# Mutating a minibinder against galactose oxidase

The target was galactose oxidase from Mucilaginibacter pedocola, possibly just one domain of it.

Target sequence: MGGASPDVIKKDFWGYDPVTDKWTAKADFTGPVRAFSSPFVIASDGYVGLGTTTTSSADDFYKYDPAKNSWIKITPYGGDPRYDAVSFVIDGIAYVGTGNPGLKKDFWKYTPTKKP

Starting binder: QSRRARYVDKFRLMISMMTDPRLQLRAVRVFVRQFLRTLLPKSKARRFRELAEAALAGASDDNPASREEVDAFLREVRALA

A model of the two together, with the target as the first chain:
């Protein structure tokens, strides 16, 4: 038995359809495997970024577009690389901040620039 | 300390940097929804819902909870984590 760690983002990604009660494999996450990332959702698009790889803290972010079933790398985080950061969305704006190492004392906002 | 407790501590820090009480209230409401999604034991989930209802009853954009009320709520949530 391999020692899977909680909060590790695995490469595979699955969507659940409650009408059919079925899981469907979705496009694999295209970024490096990481733990303690910061996820959020805006307008049905999924976002994940930050976290820690085996060697370093990350500052990259990715968006999942469910209509295209694809991931794209978006603008990196504005602050220093970090993991275990708090994230939430208010009125279409993501707030992402704090985190480790060294307990960060800043946060940054993100608003999508493209419209459907 | 548990991962949940560390998350609450970070959320408290982030809230402390917000000066707009309306934004603060909206952030706390989002936090309540997100925290309930964690797999709390039923007894902890019930107590958490009770605390959230008591702390946020009557709060609105026009009459947001005070900073003191928000902090008291988050201290109790931290104890549950």
């Amino acid at each position: 038995m391999g020692g899977a760690s909680p909060d590790v983002i695995k490469k595979d990604f699955w969507g659940y359809d409650p009408v059919t009660d079925k899981w469907t494999a979705k496009a694999d996450f295209t970024g490096p495997v990481r733990a303690f990332s910061s996820p959020f959702v805006i307008a049905s698009d999924g976002y994940v970024g930050l976290g820690t790889t085996t060697t370093s803290s990350a500052d990259d972010f990715y968006k999942y577009d469910p209509a295209k079933n694809s991931w794209i790398k978006i603008t990196p985080y504005g602050g220093d690389p970090r993991y275990d950061a708090v994230s939430f969305v208010i009125d279409g704006i993501a707030y992402v901040g704090t985190g480790n190492p060294g307990l960060k004392k800043d946060f940054w906002k993100y608003t999508p620039t493209k419209k459907p | 300390q548990s991962r949940r407790a560390r998350y609450v501590d970070k959320f408290r820090l982030m809230i402390s940097m917000m000066t707009d009480p309306r934004l603060q209230l909206r952030a706390v409401r989002v936090f309540v929804r997100q925290f309930l999604r964690t797999l709390l034991p039923k007894s902890k989930a019930r107590r958490f819902r009770e605390l959230a209802e008591a702390a946020l009853a009557g709060a609105s954009d026009d009459n947001p909870a005070s900073r003191e009320e928000v902090d008291a709520f988050l201290r109790e949530v931290r104890a549950l984590a």

All structures and binding outcomes here were computed predictions, with no assay behind them.

1. The first candidate was M17Q+R26K+V30M. In the starting template, Met17 on helix 1 lay against target Lys105, Asp106 and Phe107. On helix 2, Arg26 touched target Ile90 and formed a salt bridge with Asp91, while binder Val30 only grazed the surface. Introducing these mutations lowered the predicted affinity, so they were dropped. Lys26 kept both contacts, Met30 remained marginal, and Gln17 hydrogen bonded to the target's Lys105 backbone. That bond may not have repaid the lost methionine packing.

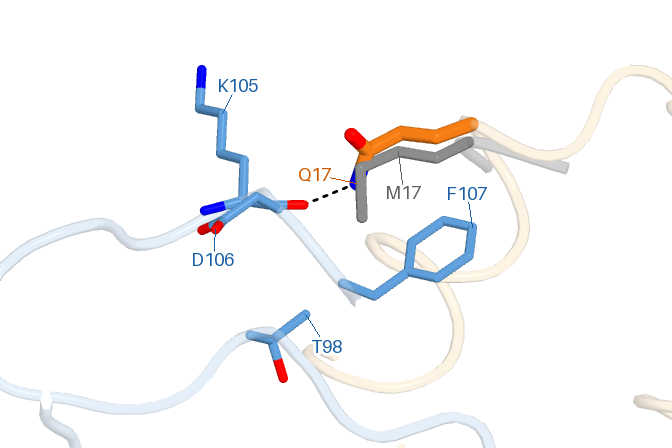
M17Q beside target Lys105, Asp106 and Phe107, with the old side chain gray, the new one orange and target residues blue. Throughout, dashed lines are the polar contacts of just the one model drawn; the description keeps to bonds found in a majority of the models.

2. M14F+M17W+V30A changed Met17 and Val30 along with Met14, a helix 1 residue that reached across target Val86, Phe88, Tyr95, Val96, Gly97 and Phe107. Predicted affinity stood far below that of the template, which was kept. No reliable binding pose emerged. Two larger rings one helical turn apart may have crowded the interface.

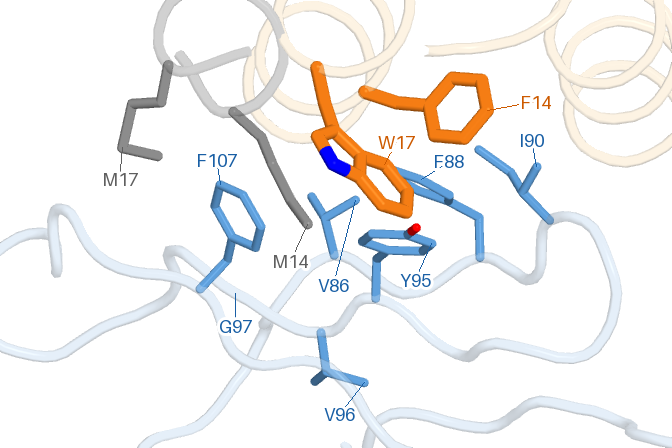
M14F+M17W laid onto the template's pose, near target Phe88, Tyr95 and Phe107.

3. M14F+M17Q+L23F replaced the same two methionines plus Leu23, which rested on target Ile90 and Tyr95 from helix 2. Applied to the template, it favored predicted binding and became the new template. Phe14 contacted target Phe88, Ile90, Tyr95 and Phe107, Phe23 kept the leucine's partners, and Gln17 bonded to the target's Lys105 backbone. Binder Tyr7 gained contact with target Phe88 as Met18 lost it, and binder Leu13 traded target Thr98 and Leu103 for Lys105. The two rings plausibly suited these aromatic-rich strands, but M14F and M17Q had each appeared in a losing candidate, so the credit belonged to the combination.

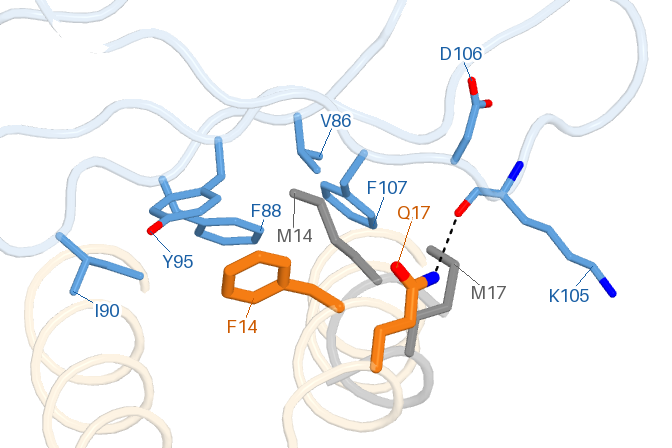
M14F+M17Q with target Phe88, Ile90, Tyr95, Lys105 and Phe107.

4. Next came L13Y+R26P+V30I. In the template, Leu13 touched target Lys105 and Phe107, Arg26 paired with target Asp91, and Val30 met target Ile90. Computed against the template, the outcome was strongly negative for binding, and the complex could not be modelled with confidence. Proline cannot form the salt bridge and probably also distorted helix 2.

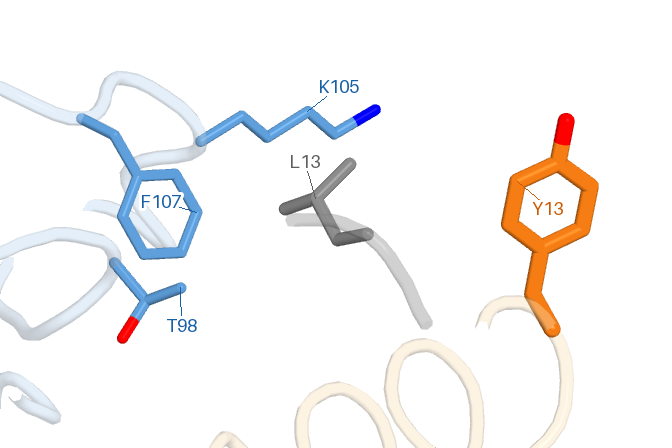
L13Y laid onto the template's pose, near target Thr98, Lys105 and Phe107.

5. F11N+F23Y+V30T altered three nonpolar binder residues: Phe11 of helix 1, on target Phe88; Phe23, on target Ile90 and Tyr95; and Val30, also on Ile90. This variant was predicted to bind far worse, with no dependable pose. All three mutations added polar groups, which would likely be costly to bury against hydrophobic strands.

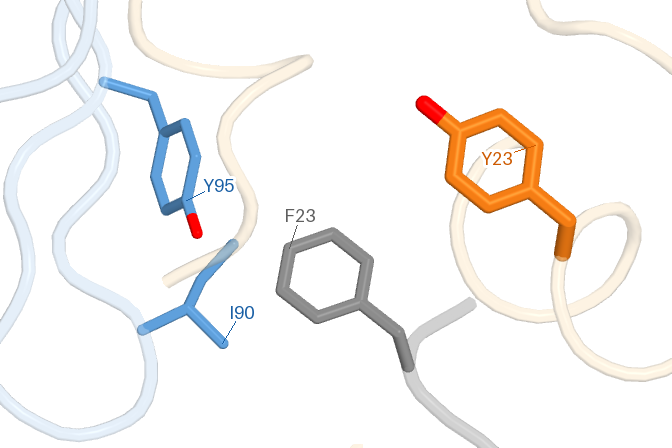
F23Y laid onto the template's pose, beside target Ile90 and Tyr95.

6. In R6E+F14L+R26M, the residues replaced were Arg6 of helix 1, which brushed target Asp84, Phe14, amid the target's aromatic rings, and Arg26, the partner of target Asp91. Introducing them sharply lowered the predicted affinity and left the pose uncertain. Removing two positive charges near aspartates could have hurt, as could giving up the central ring.

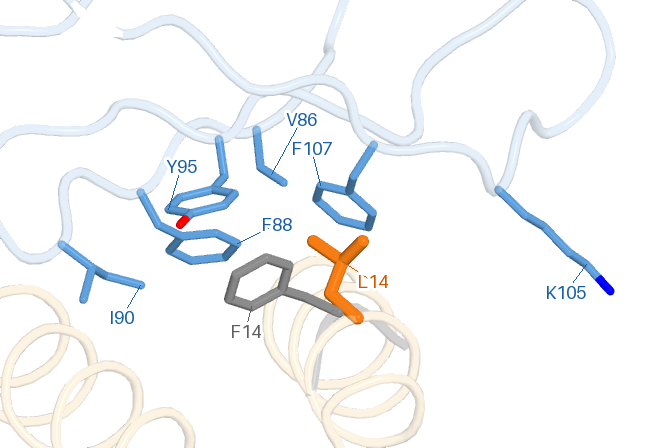
F14L laid onto the template's pose, among target Phe88, Ile90, Tyr95 and Phe107.

7. K10N+L13A+F23L involved Lys10 on helix 1, which held target Asp84 by a salt bridge and a backbone hydrogen bond while lying along Val86 and Thr98. Leu13 and Phe23 sat near target Phe107 and Tyr95, respectively. Predicted affinity stood far below the template's. The binder shifted: Asn10 hydrogen bonded to target Asp84, Thr98 and Asn100, Ala13 touched Thr98, and Leu23 retained target Ile90 and Tyr95. Binder Arg3 and Arg6 took over the pairing with Asp84, but Phe14 lost target Ile90. The added polar contacts apparently could not replace the lost packing.

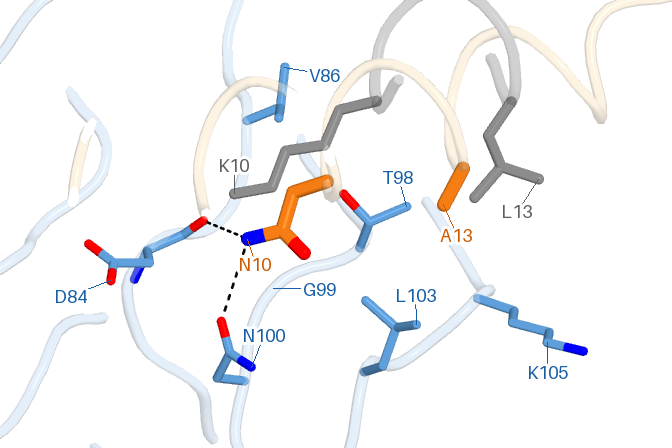
K10N+L13A with target Asp84, Thr98, Asn100 and Lys105.

8. F14V+Q17Y+R26K changed the ring facing the target's aromatic cluster, the glutamine bonded to its Lys105 backbone, and the arginine paired with its Asp91. Applied to the template, the set strongly disfavored predicted binding and gave no trustworthy pose. Valine, short and a poor helix former, probably could not fill the space of Phe14.

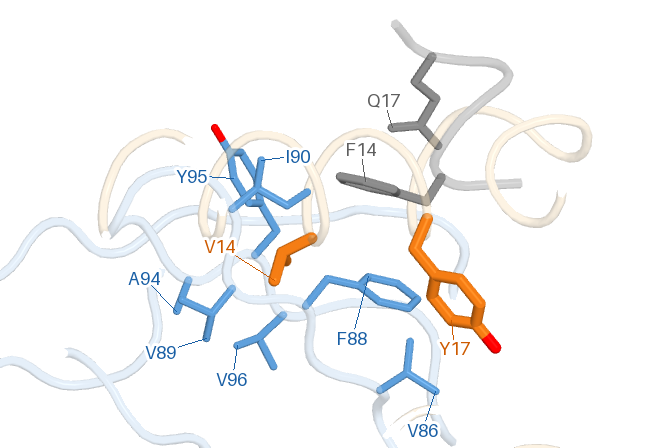
F14V+Q17Y laid onto the template's pose, near target Phe88, Ile90 and Tyr95.

9. Q17M+F23L+A79R restored the starting residues at Gln17, bonded to target Lys105, and Phe23, against target Ile90 and Tyr95. Ala79 on helix 4 had no lasting target contact. The computed outcome against the template was heavily negative for binding, with the pose unresolved. Unless Arg79 was responsible, this suggested that Phe14 needed Gln17, Phe23 or both beside it.

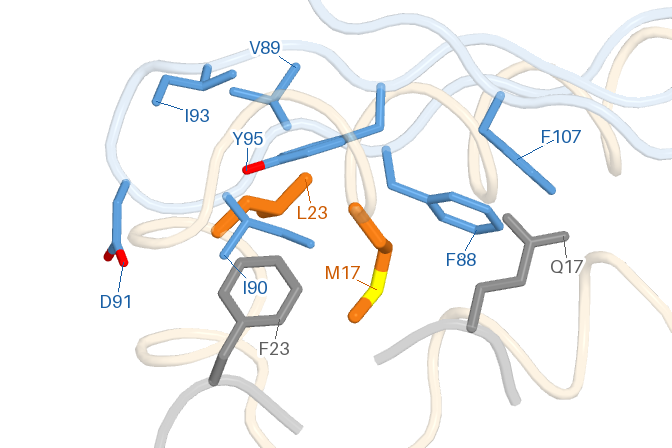
Q17M+F23L laid onto the template's pose, near target Ile90, Tyr95 and Phe107.

10. Q17E+F23I+V30W replaced the binder's link to the target's Lys105 backbone and two of its contacts with target Ile90. For this variant, the interface was predicted to bind much worse, and its geometry was uncertain. A charged glutamate cannot donate a side-chain hydrogen bond as glutamine can, and tryptophan may have been too bulky at position 30.

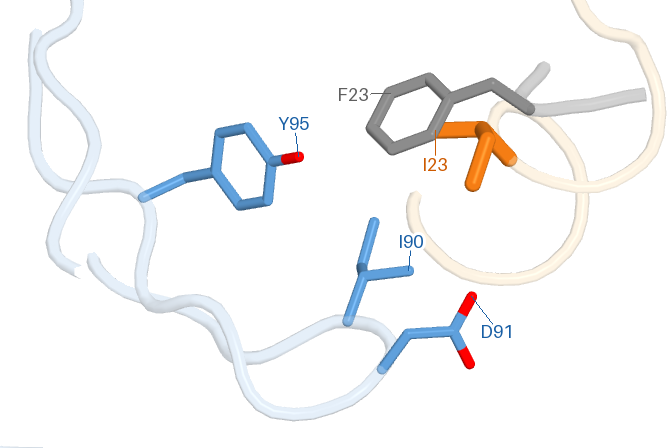
F23I with target Ile90, Asp91 and Tyr95.

11. Q17L+F23Y+Q34M again changed the residues facing target Lys105 and Tyr95, along with Gln34 on helix 2, which skimmed target Ser87 and Phe88. Introducing the trio greatly lowered the modelled affinity, and no clear pose remained. Leucine could not make the glutamine's hydrogen bond, and the hydroxyl of Tyr23 may have been hard to accommodate.

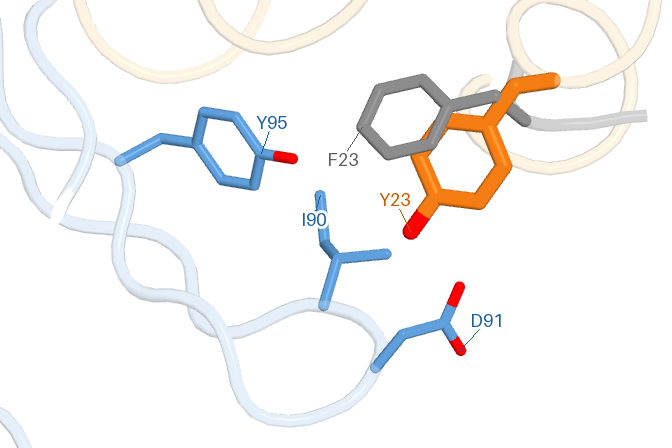
F23Y laid onto the template's pose, beside target Ile90, Asp91 and Tyr95.

12. K10I+R26D+A27G altered Lys10 and Arg26, the partners of target Asp84 and Asp91, and Ala27 of helix 2, which touched target Ile90. Expected affinity stood far below that of the template, without a credible pose. Neither position could form its salt bridge any longer, Asp26 probably repelled Asp91, and glycine may have loosened the helix.

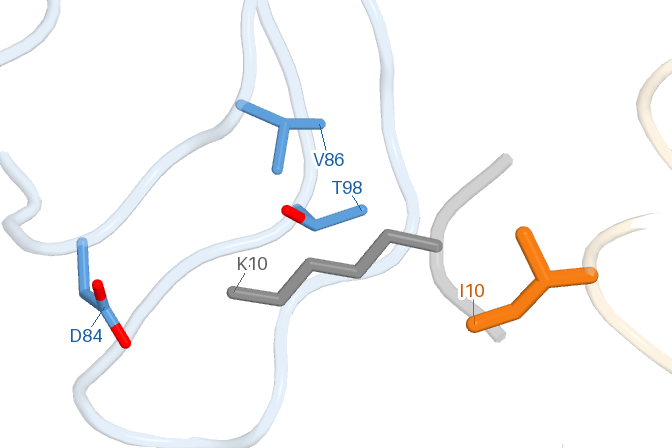
K10I laid onto the template's pose, near target Asp84, Val86 and Thr98.

13. K10D+A27L+A54G changed Lys10, at target Asp84, Ala27, at target Ile90, and Ala54 on helix 3, which had no consistent target contact. Applied to the template, it strongly disfavored computed binding, and the binder could not be placed reliably. An aspartate facing Asp84 was a likely cause, though Leu27 might also have crowded Ile90.

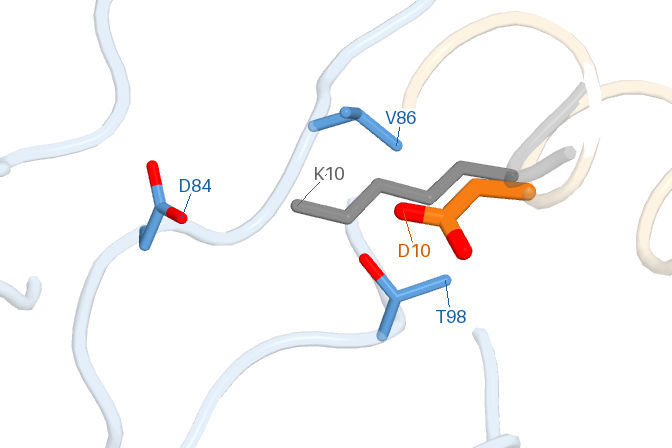
K10D laid onto the template's pose, near target Asp84, Val86 and Thr98.

14. K10W+L13M+Q34Y replaced the lysine at target Asp84, the leucine at target Lys105 and Phe107, and the peripheral Gln34. Compared with the template, the computed outcome was sharply negative for binding, with no settled pose. Tryptophan removed a positive charge and added bulk beside an acidic loop, which could account for the drop.

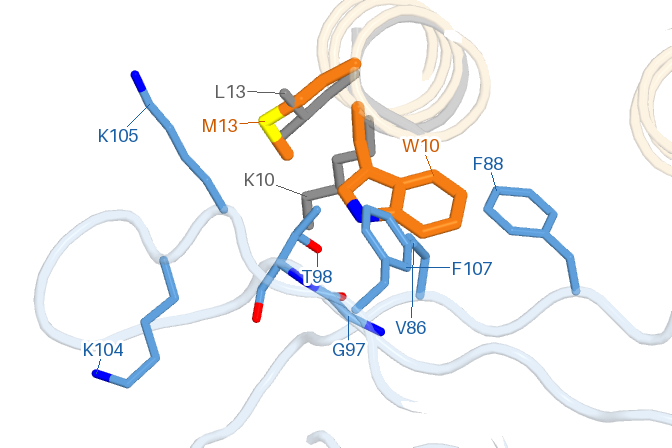
K10W+L13M laid onto the template's pose, near target Val86, Thr98, Lys105 and Phe107.

15. V30M+A54G+A55V changed Val30, which rested on target Ile90, and two helix 3 alanines with no persistent target contact. This variant was predicted to bind better and became the template. Met30 reached target Phe88 as well as Ile90, while Gly54 and Val55 stayed out of the interface. A longer, flexible side chain plausibly covered more of the hydrophobic strand, though an indirect effect from helix 3 could not be excluded. Met30 had made only glancing contact in the first candidate, so its value probably depended on the surrounding residues.

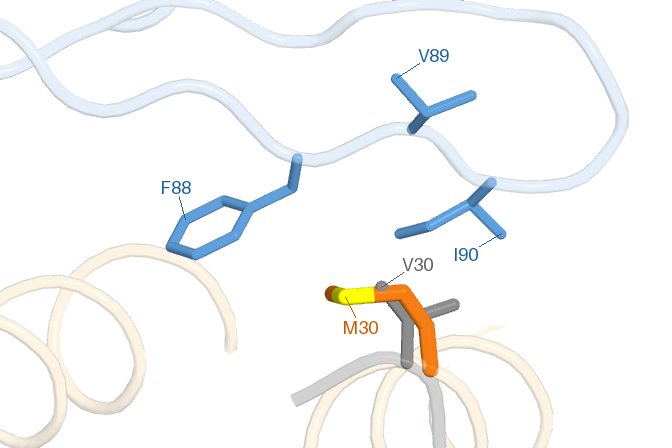
V30M with target Phe88, Val89 and Ile90.

16. K10I+Q17N+F23S altered the binder residues that paired with target Asp84, bonded to target Lys105 and covered target Ile90 and Tyr95. Introducing it lowered the predicted affinity steeply and left no convincing pose. The lost charge, the shorter reach of asparagine and the swap of a ring for a small polar serine could each have contributed.

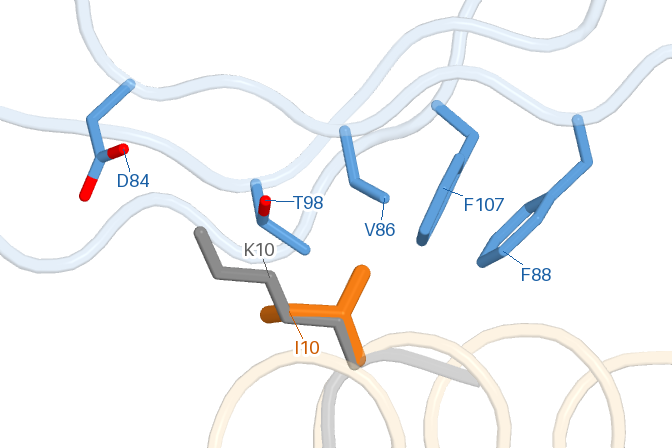
K10I laid onto the template's pose, with target Asp84, Val86, Phe88 and Thr98.

17. K10T+R26Y+T38M changed the basic residues at target Asp84 and Asp91, plus Thr38 on helix 2, which made no regular target contact. Predicted affinity stood far below the template's, and the pose was undetermined. As in candidate 12, the loss of both salt bridges offered the simplest explanation.

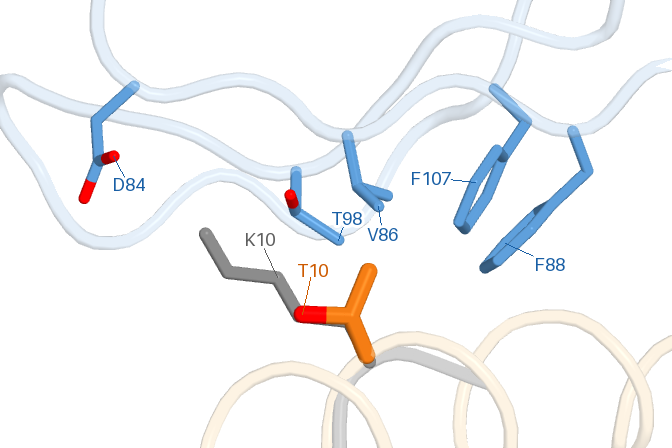
K10T laid onto the template's pose, near target Asp84, Val86 and Thr98.

18. F14Q+F23Y+L39W replaced the two phenylalanines that shared target Ile90 and Tyr95, along with Leu39, a helix 2 residue outside the interface. This variant was predicted to bind far worse and had no well-defined pose. Glutamine probably suited the target's aromatic cluster poorly, although Tyr23 had also featured in two earlier losses.

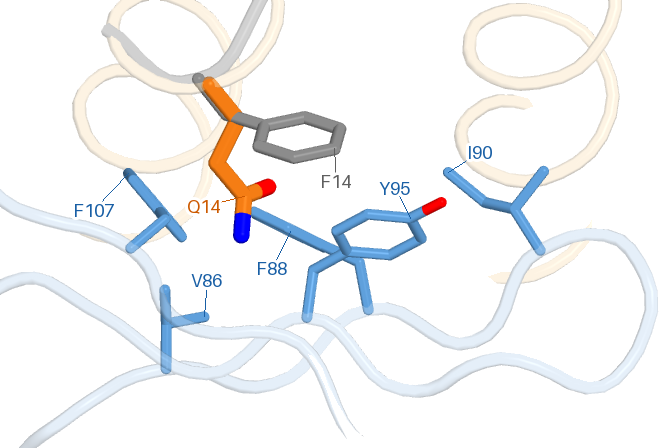
F14Q laid onto the template's pose, among target Phe88, Ile90, Tyr95 and Phe107.

The best design was candidate 15, which carried M14F+M17Q+L23F+V30M+A54G+A55V. It was predicted to bind far better than the start, and its interface was modelled with confidence.

Final binder: QSRRARYVDKFRLFISQMTDPRFQLRAVRMFVRQFLRTLLPKSKARRFRELAEGVLAGASDDNPASREEVDAFLREVRALA

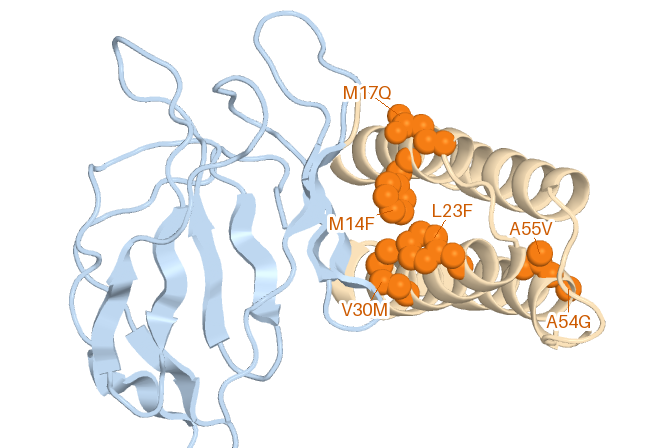
The whole final complex, with the target pale blue, the binder pale orange and side chains that differ from the start as orange spheres.

The predictions favored a hydrophobic, largely aromatic binder face against the target's strands. At its center, Phe14 met target Phe88, Ile90, Tyr95 and Phe107, with Phe23 sharing Ile90 and Tyr95. Binder Tyr7, Phe11 and a flexible Met30 gathered around target Phe88, while Leu13 covered target Lys105 and Phe107. At the surrounding loops, they favored complementary polar groups on the binder: positive Lys10 and Arg26 for target Asp84 and Asp91, and Gln17 for the target's Lys105 backbone.

They disfavored candidates with smaller or more polar residues in place of the phenylalanines at binder positions 11, 14 and 23, neutral or acidic residues at 10 or 26, large rings at 17 or 30, or proline or glycine in helix 2. Every candidate carried three mutations, and most losing ones lacked a reliable pose, so these preferences for single positions remained inferences.